# An antibody Fv against a Pseudonocardia S1 motif protein

A phenylalanine in a surface loop marks this site on the S1 motif domain-containing protein from Pseudonocardia. In the starting antibody Fv, the heavy chain (HC) and light chain (LC) meet around its ring. All structures and binding outcomes described here are computed, and none has been measured.

Target sequence: MSEPHRSTPEQAWQQFLTDQCGRAPIEGVVTSVVPFGAFVRLGGGVDGILHISEWAREPQPGEIVTVRIIALDLTRRRVGLTTA

Starting design: VH: EVQLVESGGGLVQPGRSLRLSCTASGFTFSDYSMSWVRQAPGKGLEWVAEIRNKKKSYHTEYAESVKGRFTISRDDSKSIVYLQMNSLRTEDTALYYCTRVDYSSGLSEDFKQGAMDVWGKGTTVTVSS VL: DIQMTQSPSSVSASVGDRVTITCRASQSIDEALNWYQQKPGKAPKLLIYAADRLESGVPSRFSGSGSGTDFTLTISSLQPEDFASYFCQQAWSYPVTFGGGTKVEME

Backbone model:
């Protein structure tokens, strides 16, 4: 059932984690800012949370931010982020 | 033992003012956001106001029903949060709870999302003619 | 503002019953949903945070599920100390809002 250009949400998530080996900075777009942090859309359909404690300045929705992955939430298929 | 102890409630006439205090102990007060939640007799819970910690510049937020009349503030040196209630109305009659709001990060799965993890026993405010 | 609609408003149940309480948000709140228990004459107590995370010291018979707009609190086998009122609360946006509550009472 594994075709080169079709993947389940779980397979896309695993591929994203594999591609991010080495923890290089990546760009993402802030999609919303909530009381506990900011949601960031990363490439490949993956979302991350930039926790309120990880920023020096509150980002704005639509802002492009440079972030680094610092944690994995395997249950929610999200990554924890910090500013690069 | 983490504790929040509210005081300053009482019986007042409409249009008057009261100042509630909440004394915190057993935790590093300056690391936490604090809030007030009220409960009218026989009713549900209504969020009133929140104040963030110093790292977030003591940012405040209010329920629309109290905005312009109530002011939340804090004194980190005394570990006290206040609620100044002006122009009180009969619909402000309630038991007022002080709460600790936890925005702490663990890595991933311990990520608290603004849960009110400590509550005081409350102080009663009655606004009546 | 995000409205939280909680149902049922009350449920009569017996010790040992499975009890399910639902909470619906008027818009998506992701998993930013907390559950509280309140016994008569007492302050609320946090049970579950972030939709499905059990607070320390809370018995494992309590569980939460859901994301987006529809959330469920389940008590797998009701105990005598579980007769109480239960409230959901969204933490997605200000103003913070609670559901109307569900009273779980002895049949």
């Amino acid at each position: 059932m594994s075709e080169p250009h079709r993947s389940t949400p779980e397979q896309a998530w695993q591929q994203f984690l594999t591609d991010q080996c080495g923890r290089a900075p990546i760009e993402g777009v802030v999609t919303s800012v909530v009381p506990f942090g900011a949601f960031v859309r990363l490439g490949g359909g993956v979302d991350g949370i930039l926790h309120i404690s990880e920023w020096a300045r509150e980002p704005q929705p639509g802002e492009i931010v440079t972030v680094r992955i610092i944690a994995l939430d395997l249950t929610r298929r999200r990554v924890g982020l910090t500013t690069a | 033992e983490v504790q929040l102890v509210e005081s300053g409630g009482g019986l007042v006439q409409p249009g008057r003012s009261l100042r509630l205090s909440c004394t915190a102990s057993g935790f590093t007060f300056s690391d936490y956001s604090m809030s007030w939640v009220r409960q009218a007799p026989g009713k549900g819970l209504e969020w009133v106001a929140e104040i963030r910690n110093k790292k977030k510049s003591y940012h405040t937020e209010y329920a629309e029903s109290v905005k312009g009349r109530f002011t939340i503030s804090r004194d980190d040196s005394k570990s006290i949060v206040y609620l100044q209630m002006n122009s009180l109305r009969t619909e402000d009659t309630a038991l007022y709870y002080c709460t600790r709001v936890d925005y702490s990060s663990g890595l991933s799965e311990d990520f608290k999302q603004g849960a009110m993890d400590v509550w005081g026993k409350g102080t009663t405010v009655t606004v009546s003619s | 503002d995000i409205q939280m609609t909680q149902s049922p408003s009350s449920v009569s149940a017996s010790v040992g019953d499975r009890v399910t309480i639902t909470c619906r948000a008027s818009q998506s709140i992701d998993e930013a949903l907390n559950w509280y228990q309140q016994k008569p004459g007492k302050a609320p107590k946090l049970l579950i945070y972030a939709a499905d995370r059990l607070e320390s010291g809370v018995p494992s018979r309590f569980s939460g599920s859901g994301s987006g707009t529809d959330f469920t609190l389940t008590i797998s086998s009701l105990q005598p100390e579980d007769f109480a009122s239960y409230f959901c609360q969204q933490a997605w946006s200000y103003p913070v809002t609670f559901g109307g509550g569900t009273k779980v009472e002895m049949e």

Numbering runs sequentially along each chain. Binder residues carry HC or LC, and unprefixed residues, such as that phenylalanine, Phe36, belong to the target. Each candidate is made from the running best and compared with it.

## LC p.Asp30Tyr

LC Asp30, in CDR-L1, rests against Phe39 and forms a salt bridge with Arg78. With tyrosine here, the candidate ranks about the same, and the starting design remains the running best. The ring only grazes Phe39 and Arg78. Elsewhere, HC Lys56 trades its hydrogen bond to Ile52 for a salt bridge with Glu58. Why losing the Arg78 pairing costs so little is unclear.

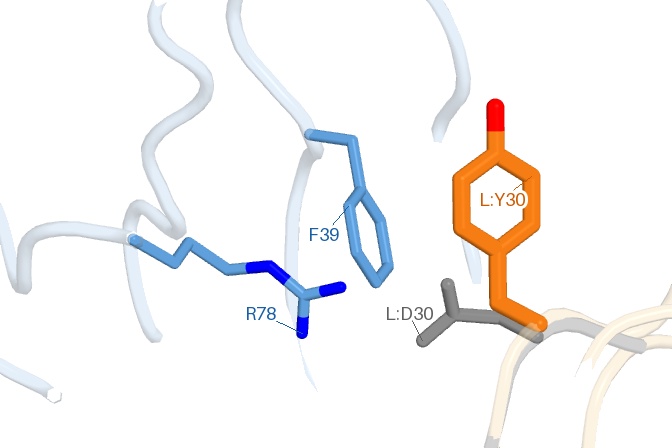
LC p.Asp30Tyr beside Phe39 and Arg78, with the old side chain gray, the new one orange and target residues blue. Throughout, dashed lines are the polar contacts of just the one model drawn; the description keeps to bonds found in a majority of the models.

## HC p.Glu109Ser

In CDR-H3, HC Glu109 makes only glancing contact with Asp73. Serine strengthens the modelled interaction and is carried forward. It settles against Asp73, while HC Lys56 again exchanges its Ile52 hydrogen bond for pairing with Glu58. A small neutral side chain probably suits this acidic neighbour better than another carboxylate does.

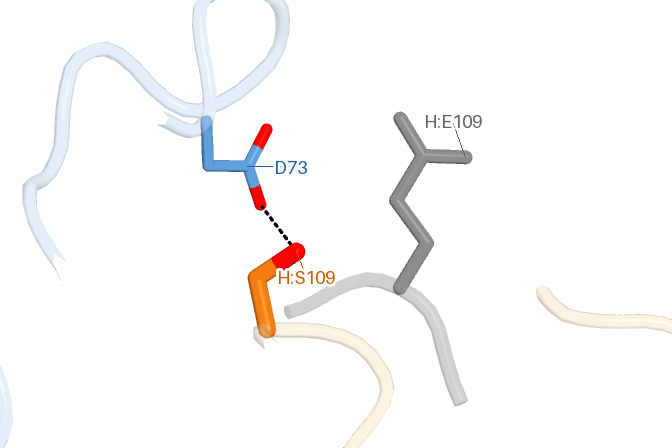
HC p.Glu109Ser beside Asp73, with the old binder laid onto the new pose.

## HC p.Ser104Gly

HC Ser104, also in CDR-H3, just brushes His51. The glycine candidate ranks better and becomes the running best. Glycine itself only skims His51 and Ser53, but HC Tyr103 now reaches Ile52, and HC Lys56 leaves Glu58 to hydrogen-bond with the backbone of Ile52 and Trp55. Glycine's conformational freedom may let the loop seat more comfortably.

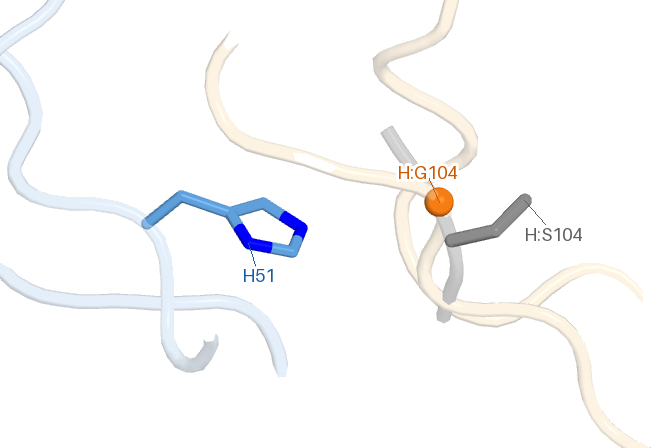
HC p.Ser104Gly beside His51.

## HC p.Lys56Leu

From CDR-H2, HC Lys56 lies against Ile52 and hydrogen-bonds to the backbone of Ile52 and Trp55. Leucine leaves the ranking essentially unchanged and is not kept. It cannot make those bonds but nestles against the same residues, so nonpolar contact may make up the difference.

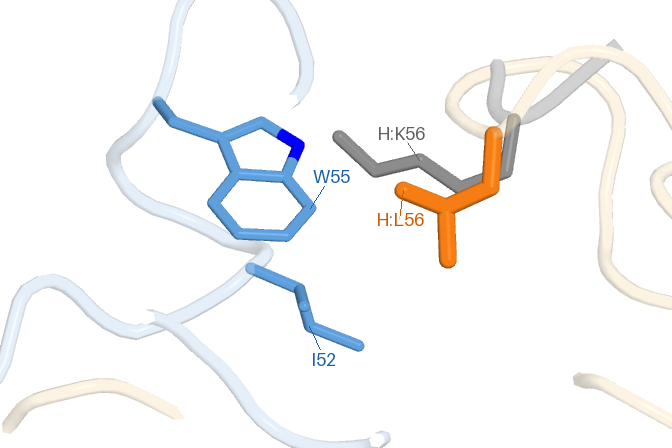
HC p.Lys56Leu beside Ile52 and Trp55.

## HC p.Gln113Arg and LC p.Glu31Asp

HC Gln113 in CDR-H3 touches Phe36, while LC Glu31 in CDR-L1 lies along Arg76 and forms salt bridges with it and Arg78. With arginine and aspartate in their respective places, the modelled interaction gets stronger, and both substitutions join the running best.

The new residues retain those contacts, although HC Arg113 brings positive charge near Arg76 and Arg78. Among other shifts, the HC Gly106 backbone gains a hydrogen bond to His51, and LC Trp92 exchanges contact with Phe36 for Ser32. The shorter aspartate may hold its salt bridges with less loss of freedom, but neither substitution can be credited alone.

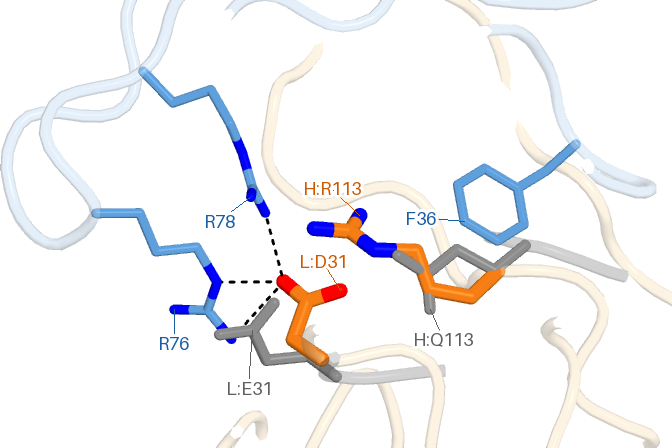
LC p.Glu31Asp and HC p.Gln113Arg with Phe36, Arg76 and Arg78.

## LC p.Asp30Ser

LC Asp30 still contacts Phe39 and pairs with Arg78. Replacing it with serine gives a candidate that ranks worse, so aspartate stays. Serine keeps the Phe39 contact but offers Arg78 a hydrogen bond in place of a salt bridge. Lost charge may contribute, though it cannot be the whole explanation, since uncharged tyrosine is tolerated.

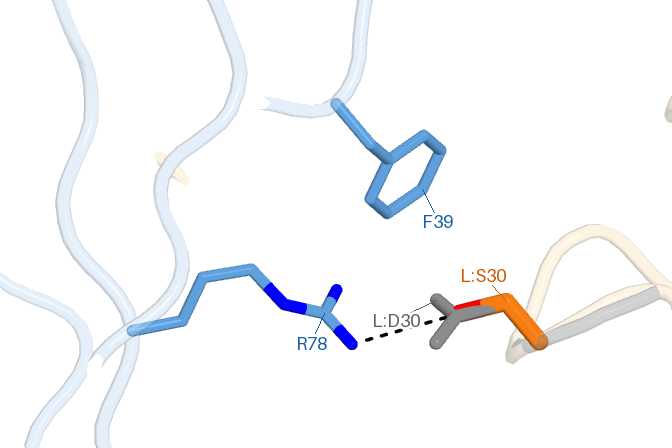
LC p.Asp30Ser beside Phe39 and Arg78.

## HC p.Phe111Leu and LC p.Ala32Phe

HC Phe111 in CDR-H3 sits among Phe36, Ile49 and His51, and LC Ala32 in CDR-L1 also meets Phe36. Changing the former to leucine and the latter to phenylalanine makes the modelled interaction far weaker, and the pair is discarded. No reliable pose emerges from which to read new contacts. Leucine might underfill one space, or the added ring might crowd the other.

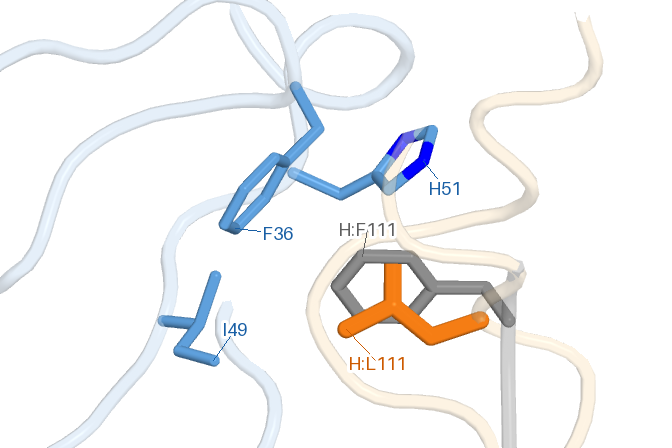
HC p.Phe111Leu with Phe36, Ile49 and His51, the variant laid onto the earlier design's pose.

## HC p.Lys55Asn and HC p.Gly106Ile

HC Lys55 in CDR-H2 has no lasting target contact, whereas HC Gly106 in CDR-H3 hydrogen-bonds through its backbone to His51 and Ser53. The candidate with asparagine and isoleucine ranks about level, and the running best stands.

HC Asn55 likewise finds no steady partner. HC Ile106 loses the glycine's bonds but fits against Ile49, His51, Ile70, Ala71 and Gly80, while the HC Gly104 backbone picks up His51. New nonpolar contact plausibly offsets the lost bonds.

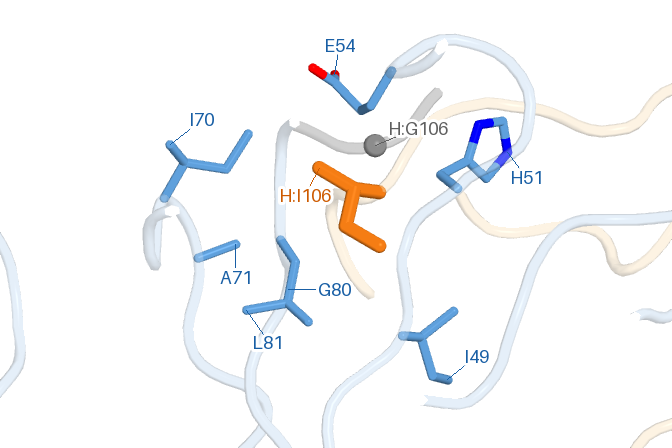
HC p.Gly106Ile with Ile49, His51, Glu54, Ile70, Ala71, Gly80 and Leu81.

## HC p.Gly106Leu

Here HC Gly106, with its backbone bonds to His51 and Ser53, is the only residue replaced. The leucine candidate ranks worse and is dropped. It also loses those bonds, and contacts His51, Ile70, Gly80 and Leu81, missing Ile49 and Ala71. Its branching may compensate less well than isoleucine's, although the accompanying HC p.Lys55Asn in the previous candidate blurs that comparison.

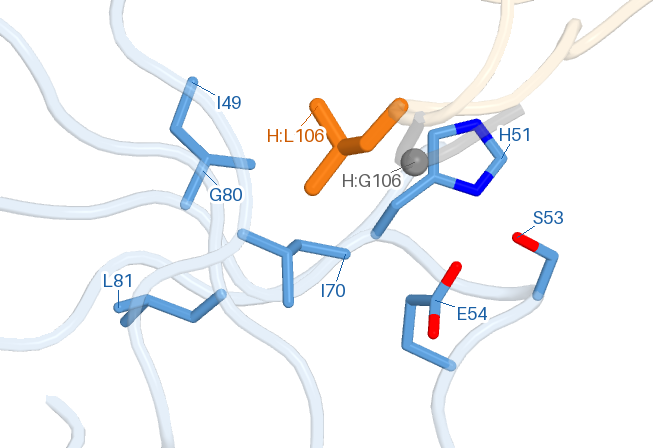
HC p.Gly106Leu with Ile49, His51, Ser53, Glu54, Ile70, Gly80 and Leu81.

## HC p.Tyr103Ile and LC p.Arg53Glu

HC Tyr103 in CDR-H3 leans on Pro35 and Phe36, its backbone hydrogen-bonded to His51. LC Arg53 in CDR-L2 pairs with Asp73, close to the like charge of Arg76. Together the substitutions rank far worse, and neither is kept.

HC Ile103 retains the backbone bond and touches Phe36, His51 and Ile52, but leaves Pro35. LC Glu53 switches to Arg76, and HC Gly106 loses its bond to His51. Giving up Asp73 may outweigh the new salt bridge, but this candidate cannot separate the causes.

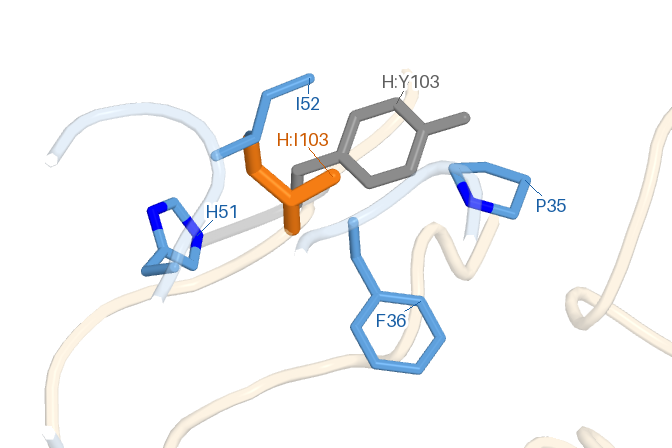
HC p.Tyr103Ile with Pro35, Phe36, His51 and Ile52.

## LC p.Ala50Arg and LC p.Tyr94Leu

The backbone of LC Ala50 in CDR-L2 hydrogen-bonds to Arg76, and LC Tyr94 in CDR-L3 rests on Pro35. The modelled interaction gets much weaker with arginine and leucine, leaving the running best unchanged.

LC Arg50 pairs with Asp73 but sits near Arg76, and the salt bridges from LC Arg53 to Asp73 and LC Asp31 to Arg78 disappear. LC Leu94 scarcely reaches Pro35. The disturbed charge network, the uncovered proline or both could be responsible.

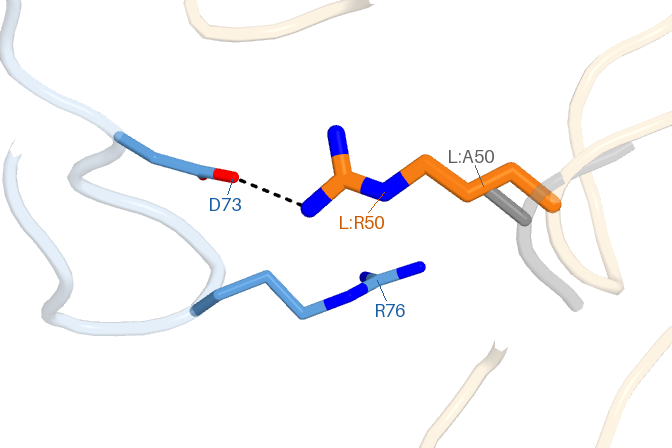
LC p.Ala50Arg beside Asp73 and Arg76.

## HC p.Gly104Met

HC Gly104 lies at the fringe of His51. Methionine ranks worse, so glycine remains. The long side chain adds no real contact, and HC Gly106 loses its backbone bonds to His51 and Ser53. With serine also ranking below glycine, this position probably serves loop shape more than direct recognition.

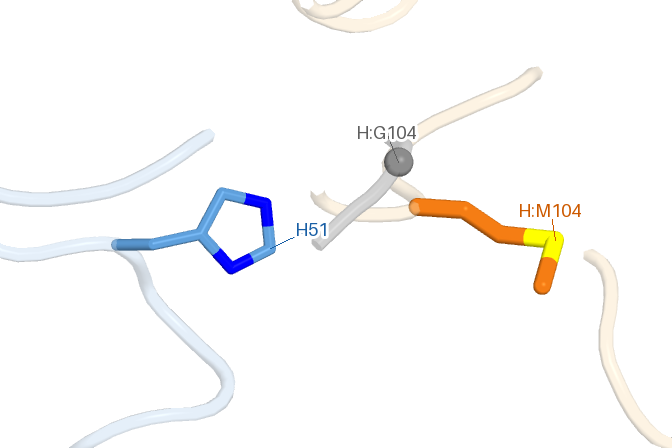
HC p.Gly104Met beside His51.

## HC p.Tyr58Ser

HC Tyr58 in CDR-H2 makes no persistent contact with the target. Serine brings no appreciable change in rank and is not adopted. It is similarly unengaged, which suggests that the position lies outside the working interface.

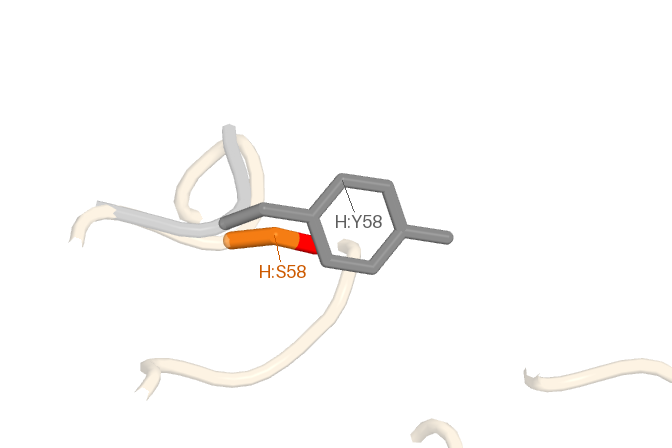
HC p.Tyr58Ser, with no target residue near enough to draw.

## HC p.Tyr103Val

This substitution removes the HC Tyr103 ring from Pro35 and Phe36. The modelled interaction holds about steady, and tyrosine is retained. Valine keeps Phe36 and the backbone bond to His51, exchanging Pro35 for Ile52. HC Arg52 likewise gives up its bond to Pro35 and meets Ile52. Tolerance of valine hints that LC p.Arg53Glu drives the earlier paired loss, though isoleucine is never tested here alone.

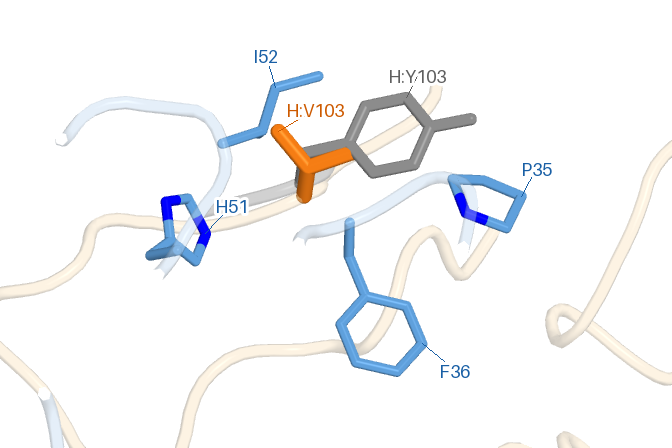
HC p.Tyr103Val with Pro35, Phe36, His51 and Ile52.

## LC p.Ser93Thr

In CDR-L3, LC Ser93 has only marginal contact with Pro35. Threonine ranks much the same and is not carried forward. Its contact is equally faint, so the extra methyl group apparently finds little to engage.

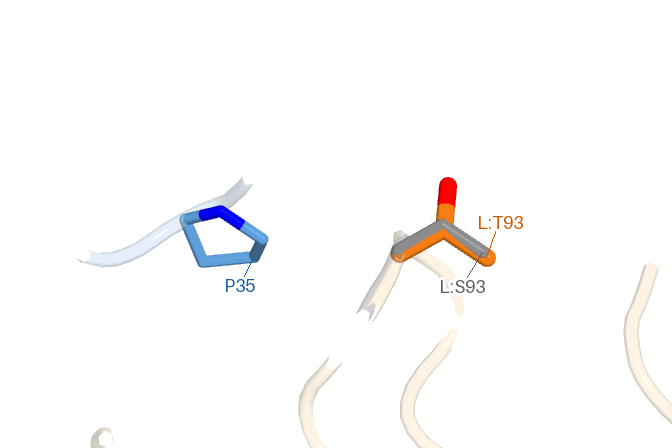
LC p.Ser93Thr beside Pro35.

## The resulting design

The overall best carries HC p.Ser104Gly, HC p.Glu109Ser, HC p.Gln113Arg and LC p.Glu31Asp. It ranks far better than the start, and its interface is predicted with confidence.

Final design: VH: EVQLVESGGGLVQPGRSLRLSCTASGFTFSDYSMSWVRQAPGKGLEWVAEIRNKKKSYHTEYAESVKGRFTISRDDSKSIVYLQMNSLRTEDTALYYCTRVDYGSGLSSDFKRGAMDVWGKGTTVTVSS VL: DIQMTQSPSSVSASVGDRVTITCRASQSIDDALNWYQQKPGKAPKLLIYAADRLESGVPSRFSGSGSGTDFTLTISSLQPEDFASYFCQQAWSYPVTFGGGTKVEME

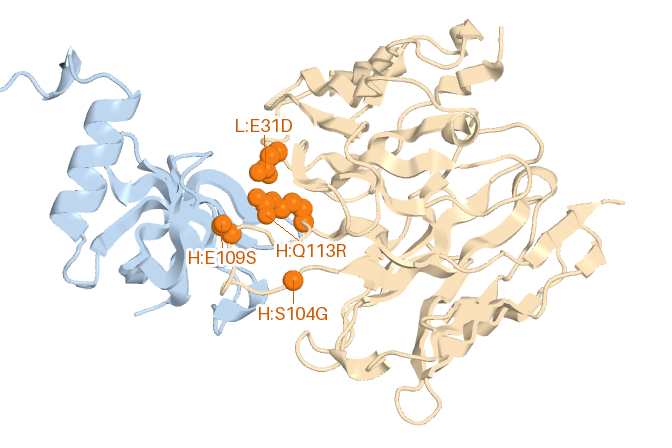
The whole final complex, target pale blue and binder pale orange, with side chains that differ from the start as orange spheres.

## What this target wants

The predictions favor a largely nonpolar surround for Pro35 and Phe36, supplied by HC Tyr103, HC Phe111, LC Ala32 and LC Tyr94, with LC Trp92 against Val34 and Phe39. HC Arg113 also meets Phe36 and is favored in combination with LC Asp31. Valine can stand in for HC Tyr103, but shrinking HC Phe111 while enlarging LC Ala32 is strongly disfavored.

At the charged patch, the favored arrangement sets acidic LC Asp30, LC Asp31 and LC Asp52 against Arg76 and Arg78, while Asp73 receives basic LC Arg53 and small, neutral HC Ser109. Serine at LC position 30 and glutamate at HC position 109 rank worse. The pairs that reverse the charge of LC Arg53, or combine LC Arg50 with LC Leu94, rank far worse.

Around His51 and Ser53, recognition appears to rely largely on the binder's backbone. The predictions favor glycine at HC positions 104 and 106, and argue against serine or methionine at the former and leucine at the latter.